The surface that this minibinder covers on a bacterial endonuclease is made up of a helix near the end of the chain, the loops and short helical turns that follow it, and an adjacent strand. It offers both nonpolar side chains and backbone groups able to form hydrogen bonds. Every structure and effect described here comes from computation, and none rests on a binding measurement.

Target sequence: MMKHGYVYILTNKKHGTLYIGVTSDLPKRIHQHREGLIDGFTKNYGLKSLVYYEAHDDITDAIQREKQMKKWRRSWKIELIESMNPLWLDLYNGLHGFPLSRE

Starting binder: QKILKEQRKIAKEFMKVVAPASEEAKSYFVVALQSIVQLEKGLKKYKELVEALRKKDKKLLRKEMKILEKLEKKDKINAEAYAALRDYLKKKAQ

Predicted complex (target, then binder):
């Protein structure tokens, strides 16, 4: 049984510090970041805004994509974000459109 | 990279045509459109949606609403985002 995977980008502000991560449960992972429940770089720099994500049918593909994106120039990461989200809106609320089924 | 620059131009145009919407609503629209582009693997659907909104063409808007309704059933994770965009199109089609 394949598990879906997501690559995501967090920031603290438009054109701010960028963090790239991978998860099998995007709403849960972003909630954890927003609540400061994950120690490390994102907590230390207050990276709580979800500005980009992409879905992959298999989490191993998402992991490979994450590794590629971490090597990208900053300008390419910004272009990717702005290709769908030019205003750098926090996308978290759009993920939580079904609150009763988050379990 | 050339595709990403074209997508960015379309995304900016989209933000202009939905400018009256709240920032919260726009975040739902971004989620919906990102999922559509990834699922349909193309810019054509994105361009069609922007054109339907720009023209305020009732036939085009109803066509896009049907696509979103099918996506609501197909992709439950993003269902509310699709519904938010569909409801916005419904208001513009009145």
């Amino acid at each position: 049984m394949m598990k879906h995977g997501y690559v995501y980008i967090l920031t603290n502000k438009k054109h701010g510090t960028l963090y790239i991560g991978v998860t099998s449960d995007l709403p849960k992972r972003i909630h954890q970041h927003r609540e400061g429940l994950i120690d490390g770089f994102t907590k230390n720099y207050g990276l709580k805004s979800l500005v980009y994500y992409e879905a992959h049918d298999d989490i191993t593909d998402a992991i490979q994509r994450e590794k590629q994106m971490k090597k990208w120039r900053r300008s390419w990461k910004i272009e990717l974000i702005e290709s769908m989200n030019p205003l750098w809106l926090d996308l978290y609320n759009g993920l939580h459109g079904f609150p009763l089924s988050r379990e | 990279q050339k595709i990403l620059k074209e997508q960015r131009k379309i995304a900016k145009e989209f933000m202009k045509v939905v400018a009256p919407a709240s920032e919260e609503a726009k975040s739902y629209f971004v989620v919906a459109l990102q999922s559509i582009v990834q699922l349909e693997k193309g810019l054509k659907k994105y361009k069609e949606l922007v054109e339907a909104l720009r023209k305020k063409d009732k036939k085009l808007l109803r066509k896009e609403m049907k696509i979103l309704e099918k996506l609501e059933k197909k992709d439950k994770i993003n269902a509310e985002a699709y519904a938010a965009l569909r409801d916005y199109l419904k208001k513009k089609a009145q």

In the starting model, the binder's first helix lays L4, Q7, R8, A11, K12 and M15 along target residues E79 to L87, with R8 forming a salt bridge to target E82. From its second helix, Y28 and Q34 hydrogen-bond to the backbone of target N93 and Y53, respectively. Each round makes substitutions in the best binder so far, called the reference, and is judged against it.

Round 1 combines A to R at position 11, V to H at position 30, Y to F at position 46 and E to F at position 80, and is predicted to be strongly deleterious. In the reference, A11 rests on target M84 and P86, V30 on target N85 and L91, and Y46 on target M84, while E80 grazes target H96 and G97. The variant cannot be placed reliably. Larger polar groups may fit poorly at positions 11 and 30, but no substitution is isolated.

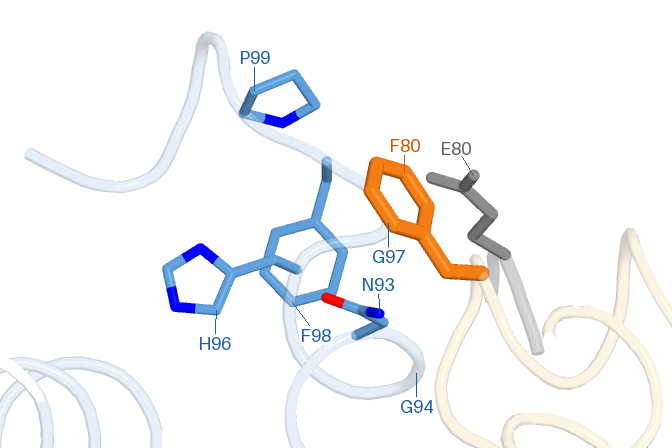
E to F at position 80, overlaid on the reference pose near target H96, G97 and F98, with the old side chain gray, the new one orange and target residues blue. Dashes in these pictures mark polar contacts in a single prediction; the text follows the consensus of the predictions, so the two can differ.

Round 2, L to Y at position 33, is predicted to be neutral. Either side chain on the second helix only brushes target M84, so the aromatic ring adds no evident contact. Binder Y46 loses its packing against that methionine, and the reference is kept.

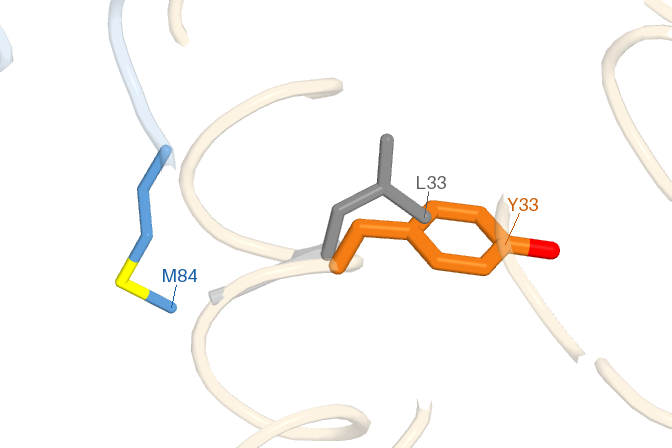
L to Y at position 33, beside target M84.

Round 3 changes A to I at position 11 and is disfavored by the calculation. The alanine's methyl group fits against target M84 and P86, whereas the isoleucine variant has no dependable bound arrangement. A bulky, branched side chain probably lacks room where the first helix comes so close to the target, which could also apply to the arginine of round 1.

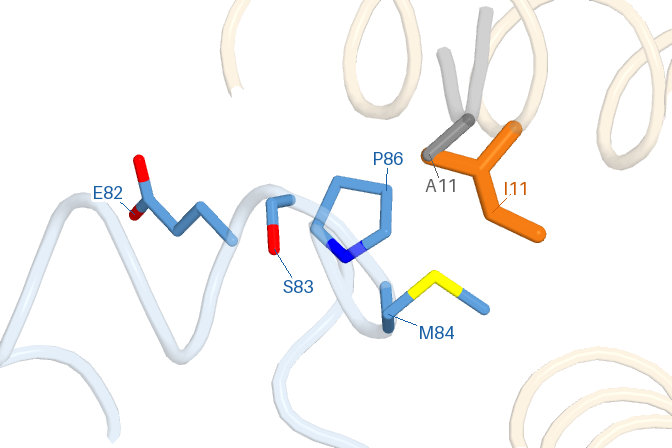
A to I at position 11, with target E82, S83, M84 and P86.

Round 4, Q to N at position 1, outperforms the reference in silico and replaces it. Both amides sit at the tip of the binder and make only glancing contact with target E79. The contacts do not explain the gain.

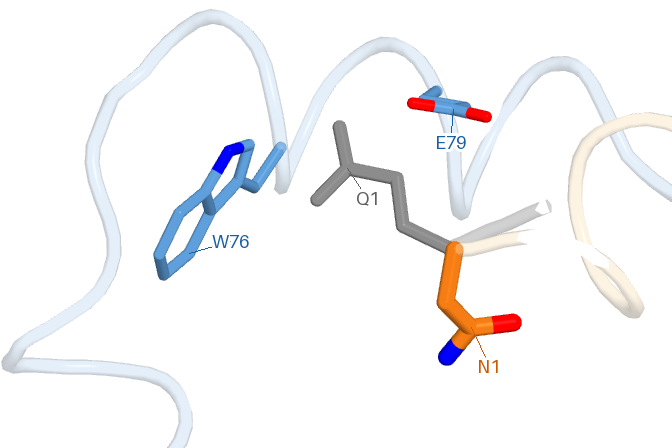
Q to N at position 1, near target W76 and E79.

Round 5 brings A to S at position 11, A to E at position 25 and I to M at position 77. The calculation strongly favors the set, and it is carried forward. S11 keeps the packing on target M84 and P86 and adds a hydrogen bond to the backbone of target S83. Serine appears small enough for a site that disfavors isoleucine, while supplying a hydroxyl that alanine lacks. In a binder loop, the flexible M77 settles against target P27, where the reference's I77 only skims target Y6. Position 25 has no persistent contact before or after. Either new interaction could contribute, and their shares cannot be separated.

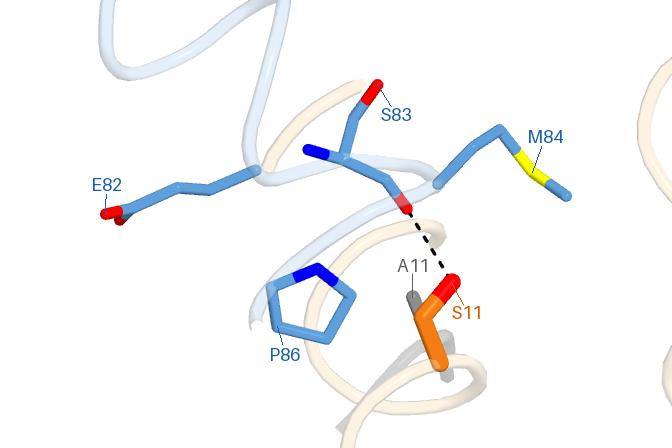
A to S at position 11, among target E82, S83, M84 and P86.

Round 6 tries Q to H at position 7, V to I at position 30, Q to F at position 34 and E to D at position 80, and underperforms in silico. F34 spreads over target Y52, Y53, M84 and L91 but cannot make glutamine's hydrogen bond to the target Y53 backbone. H7 retains target S83 and loses M84, I30 exchanges target M84 for L89, and D80 shifts from target H96 to G97. Although contacts also appear elsewhere, the lost bond and the rearranged packing around target M84 may outweigh them.

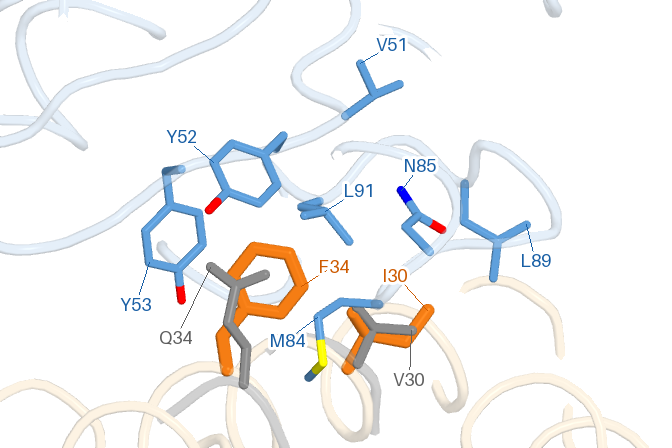
Q to F at position 34 and V to I at position 30, with target Y52, Y53, M84, L89 and L91.

In round 7, Q to L at position 7, L to A at position 33 and Q to N at position 34 are together predicted to be beneficial, giving a new reference. L7 covers target S83 and M84 as glutamine does, and its hydrocarbon side chain plausibly suits the methionine better. The shorter N34 gives up packing in this model but preserves the hydrogen bond to the target Y53 backbone, and A33 remains marginal. Elsewhere, the N1 backbone bonds to target E79, L4 reaches target S83 and V37 meets target M84, suggesting a small adjustment of both helices.

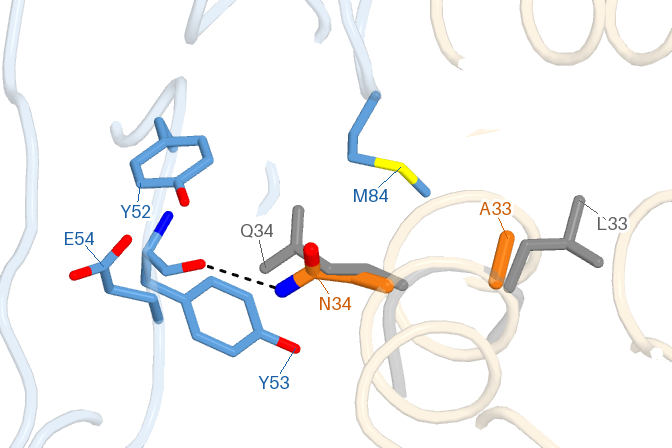
Q to N at position 34 and L to A at position 33, near target Y52, Y53, E54 and M84.

Round 8 joins K to I at position 74, E to G at position 80 and D to A at position 87, and is strongly disfavored. In the reference, E80 lies against target G97 and bonds to its backbone, K74 grazes target M1, and D87 has no lasting contact. No reliable complex emerges for the variant. Glycine removes a bonding side chain and can loosen a helix, but this round cannot assign the cause.

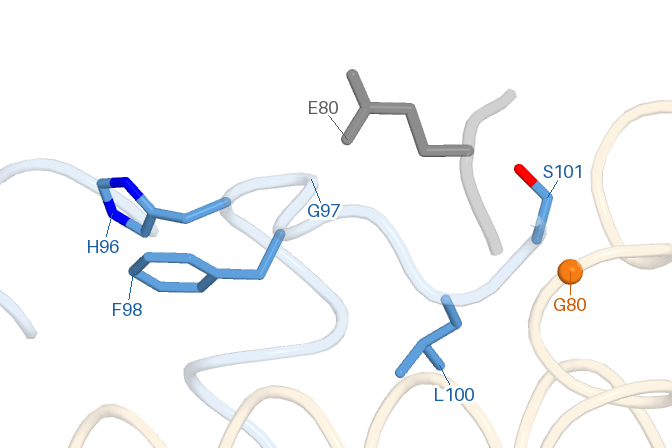
E to G at position 80, overlaid on the reference pose near target H96, G97 and F98.

Round 9 substitutes E to S at position 23, S to N at position 27, E to V at position 80 and A to L at position 84. It underperforms by a wide margin in silico. S23 loses glutamate's packing on target L89, and V80 touches target G97 without the hydrogen bond. N27 stays peripheral and L84 finds no steady partner. Binder V31 also moves from target Y53 and L95 toward L91, so the penalty may be spread over several sites.

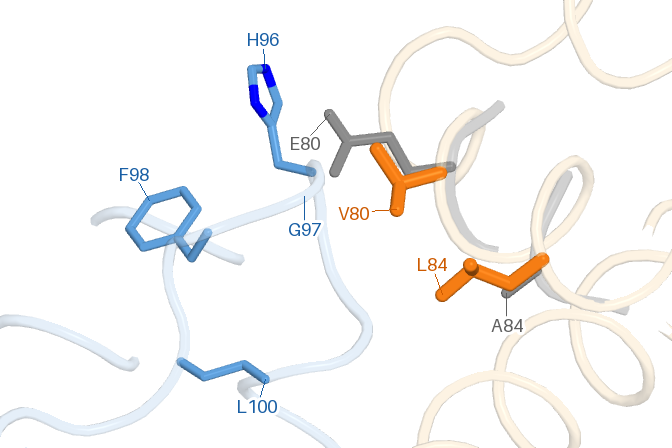
E to V at position 80 and A to L at position 84, with target H96, G97, F98 and L100.

Round 10 comprises E to D at position 25, V to I at position 31, A to P at position 33 and N to K at position 34, and the predicted effect is severely deleterious. All lie in the second helix, where V31 normally fits against target Y53, G94 and L95 and N34 bonds to the target strand. The variant's placement is too uncertain to read contacts from. Proline, which lacks the backbone hydrogen a helix needs, is a plausible culprit, as is the loss of the asparagine.

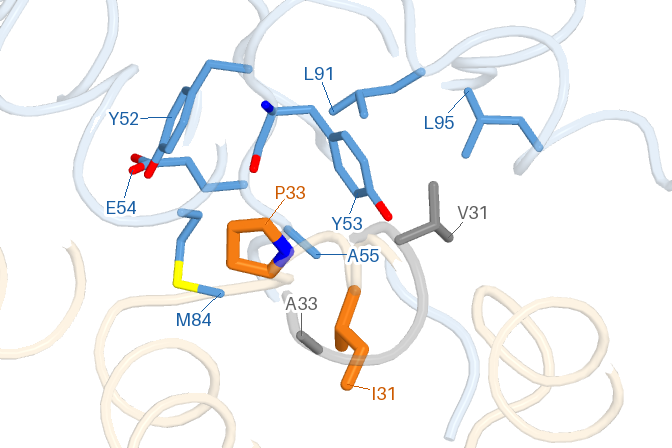
V to I at position 31 and A to P at position 33, overlaid on the reference pose near target Y53, M84, L91 and L95.

Round 11 makes Y to H at position 28, N to G at position 34 and Y to F at position 46, a combination the calculation heavily disfavors. H28 keeps the bond to the target N93 backbone and the packing on target G94, but no longer packs against N93. F46 still meets target M84. G34 loses the bond to target Y53 and may destabilize its helix, making it the likeliest, though unproven, cause.

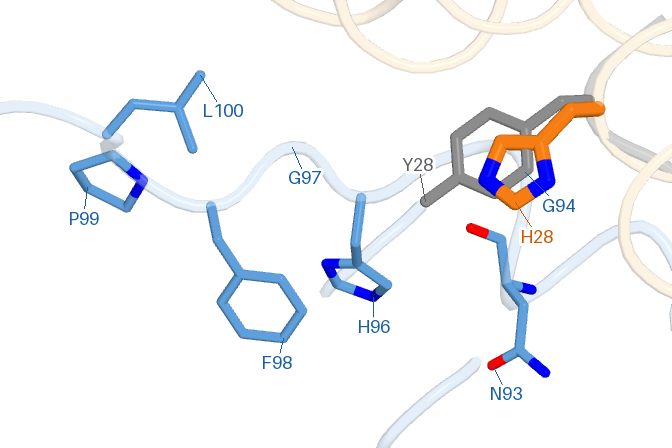
Y to H at position 28, beside target N93, G94 and H96.

Round 12, with S to A at position 11, E to D at position 24 and K to Y at position 74, falls far below the reference in silico. No trustworthy bound model results. Alanine cannot make serine's bond to the target S83 backbone, whereas E24 and K74 have only faint contacts to lose, with target N93 and M1, respectively. This fits a useful role for S11, although position 74 also changes in the unfavorable round 8.

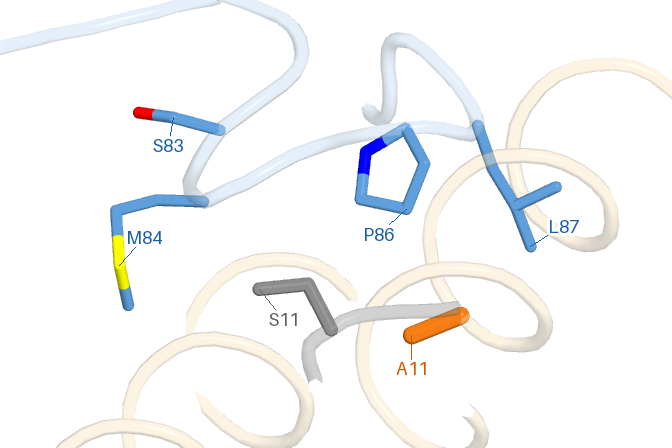
S to A at position 11, overlaid on the reference pose with target S83, M84, P86 and L87.

Round 13 introduces L to I at position 4, E to K at position 25 and N to Q at position 34, and is predicted to be strongly deleterious. I4 holds target E79 and S83 but loses L80, perhaps because it branches closer to the backbone than leucine. K25 reverses a charge without any steady contact. Q34 keeps the backbone bond and adds packing on target Y53 and M84, yet the bonds from binder N1 and E80 disappear, as does the contact of V31 with target L95. More packing at one position need not improve the whole interface.

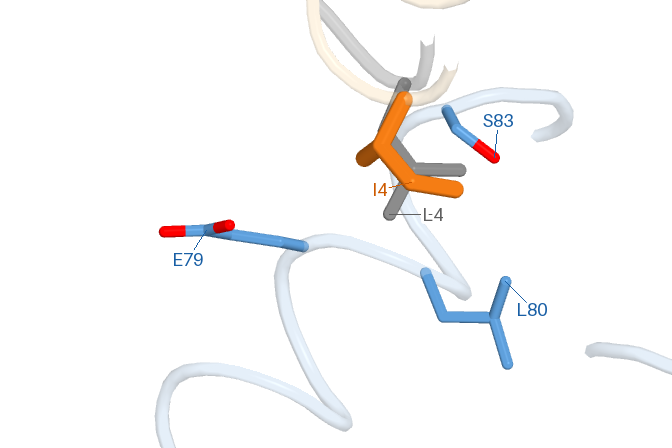
L to I at position 4, with target E79, L80 and S83.

Round 14, A to F at position 21, is disfavored by the calculation. Neither residue in this binder loop steadily touches the target, but Y28 loses its bond to target N93 and V31 leaves target Y53, while contacts form with target L91 and between Q38 and the target strand. The large ring may act indirectly by shifting the second helix.

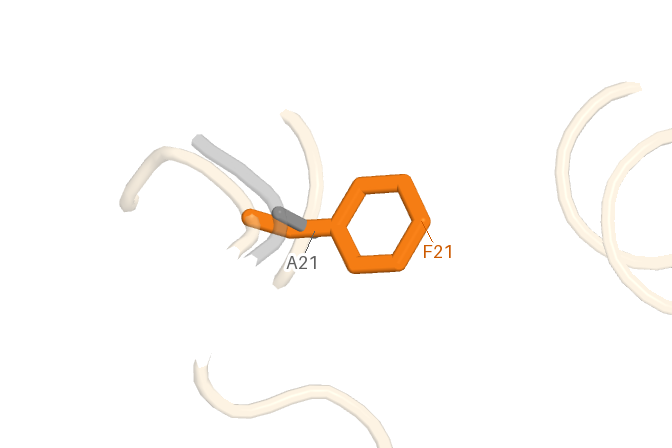
A to F at position 21, with no target residue near enough to be drawn.

Round 15 changes E to G at position 80 alone and is predicted to be neutral, leaving the reference in place. The bond to target G97 disappears and only a light touch remains, with some contacts of binder N1 and V31 also lost. That bond therefore seems dispensable, and this substitution by itself does not account for round 8.

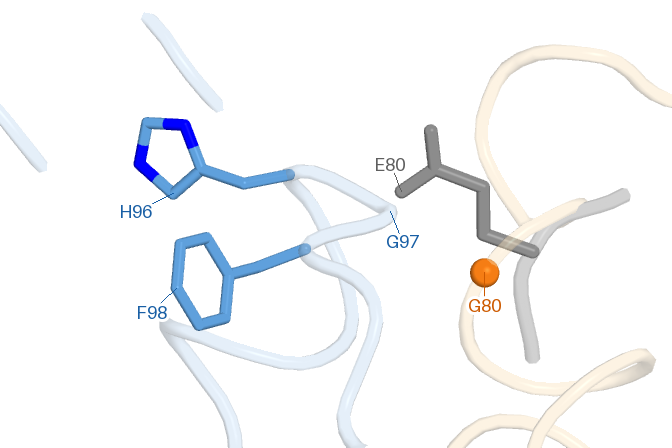
E to G at position 80, beside target H96, G97 and F98.

Round 16 combines L to H at position 39, E to G at position 40, N to V at position 78 and D to A at position 87. It outperforms the reference in silico and is adopted. V78 lightly touches target Y53, G94 and L95, where asparagine brushes only Y53, and the other substituted positions have no stable contact. Binder S35 gains a hydrogen bond to target Y53, S27 packs against target L89, and V31 trades packing on target Y53 and L95 for L91. The benefit may thus be indirect, with altered loops reseating the second helix. Since A87 is tolerated here, suspicion for round 8 moves toward position 74 or the combination.

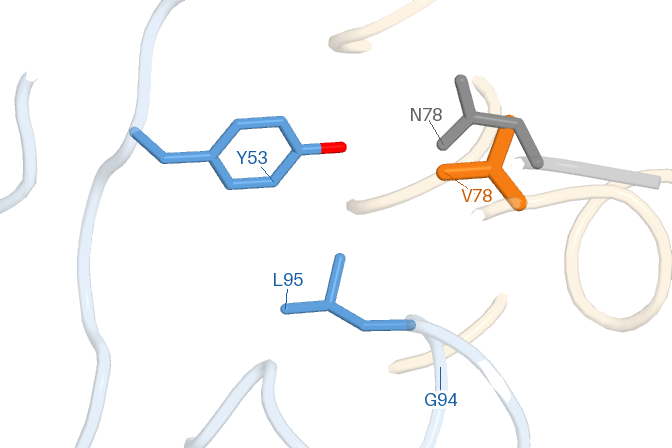
N to V at position 78, near target Y53, G94 and L95.

The design from round 16 is the best overall. It carries the substitutions of rounds 4, 5, 7 and 16, far outperforms the start in silico and has a confidently predicted interface.

Final binder: NKILKELRKISKEFMKVVAPASEEEKSYFVVAANSIVQHGKGLKKYKELVEALRKKDKKLLRKEMKILEKLEKKDKMVAEAYAALRAYLKKKAQ

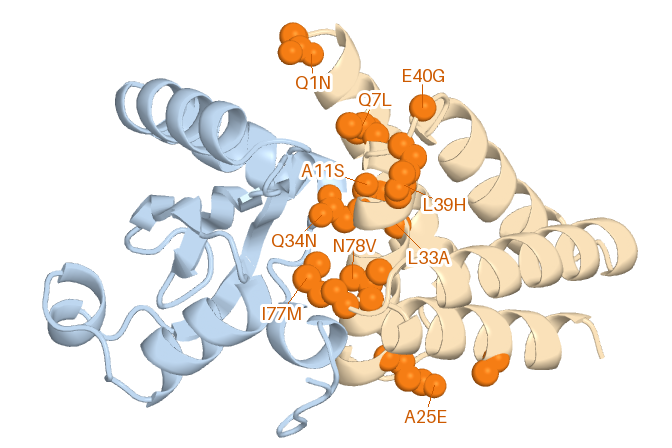
The final complex, with the target pale blue, the binder pale orange and side chains that differ from the start as orange spheres.

On this target, the predictions favor nonpolar packing around target M84 together with hydrogen bonds to exposed backbone. On the binder's first helix, that means leucines at positions 4 and 7 and a small hydrogen-bonding residue, serine, at position 11. The R8 salt bridge accompanies them but is never tested. On the second helix, the favored design has Y28 bonding to target N93, compact valines at positions 30 and 31 against target L91, and an amide at position 34 bonding to target Y53, supported by polar S35 and Q38. Binder V37 and Y46 help cover target M84, and the flexible M77 reaches target Y6, L26, P27 and L95.

Single substitutions at binder positions 33 and 80 suggest some latitude there, while added bulk at position 11 or 21 is disfavored. With less certainty, because the evidence comes from combined substitutions, the predictions also argue against replacing binder K74, removing the amide at position 34, or putting proline or glycine within the second helix.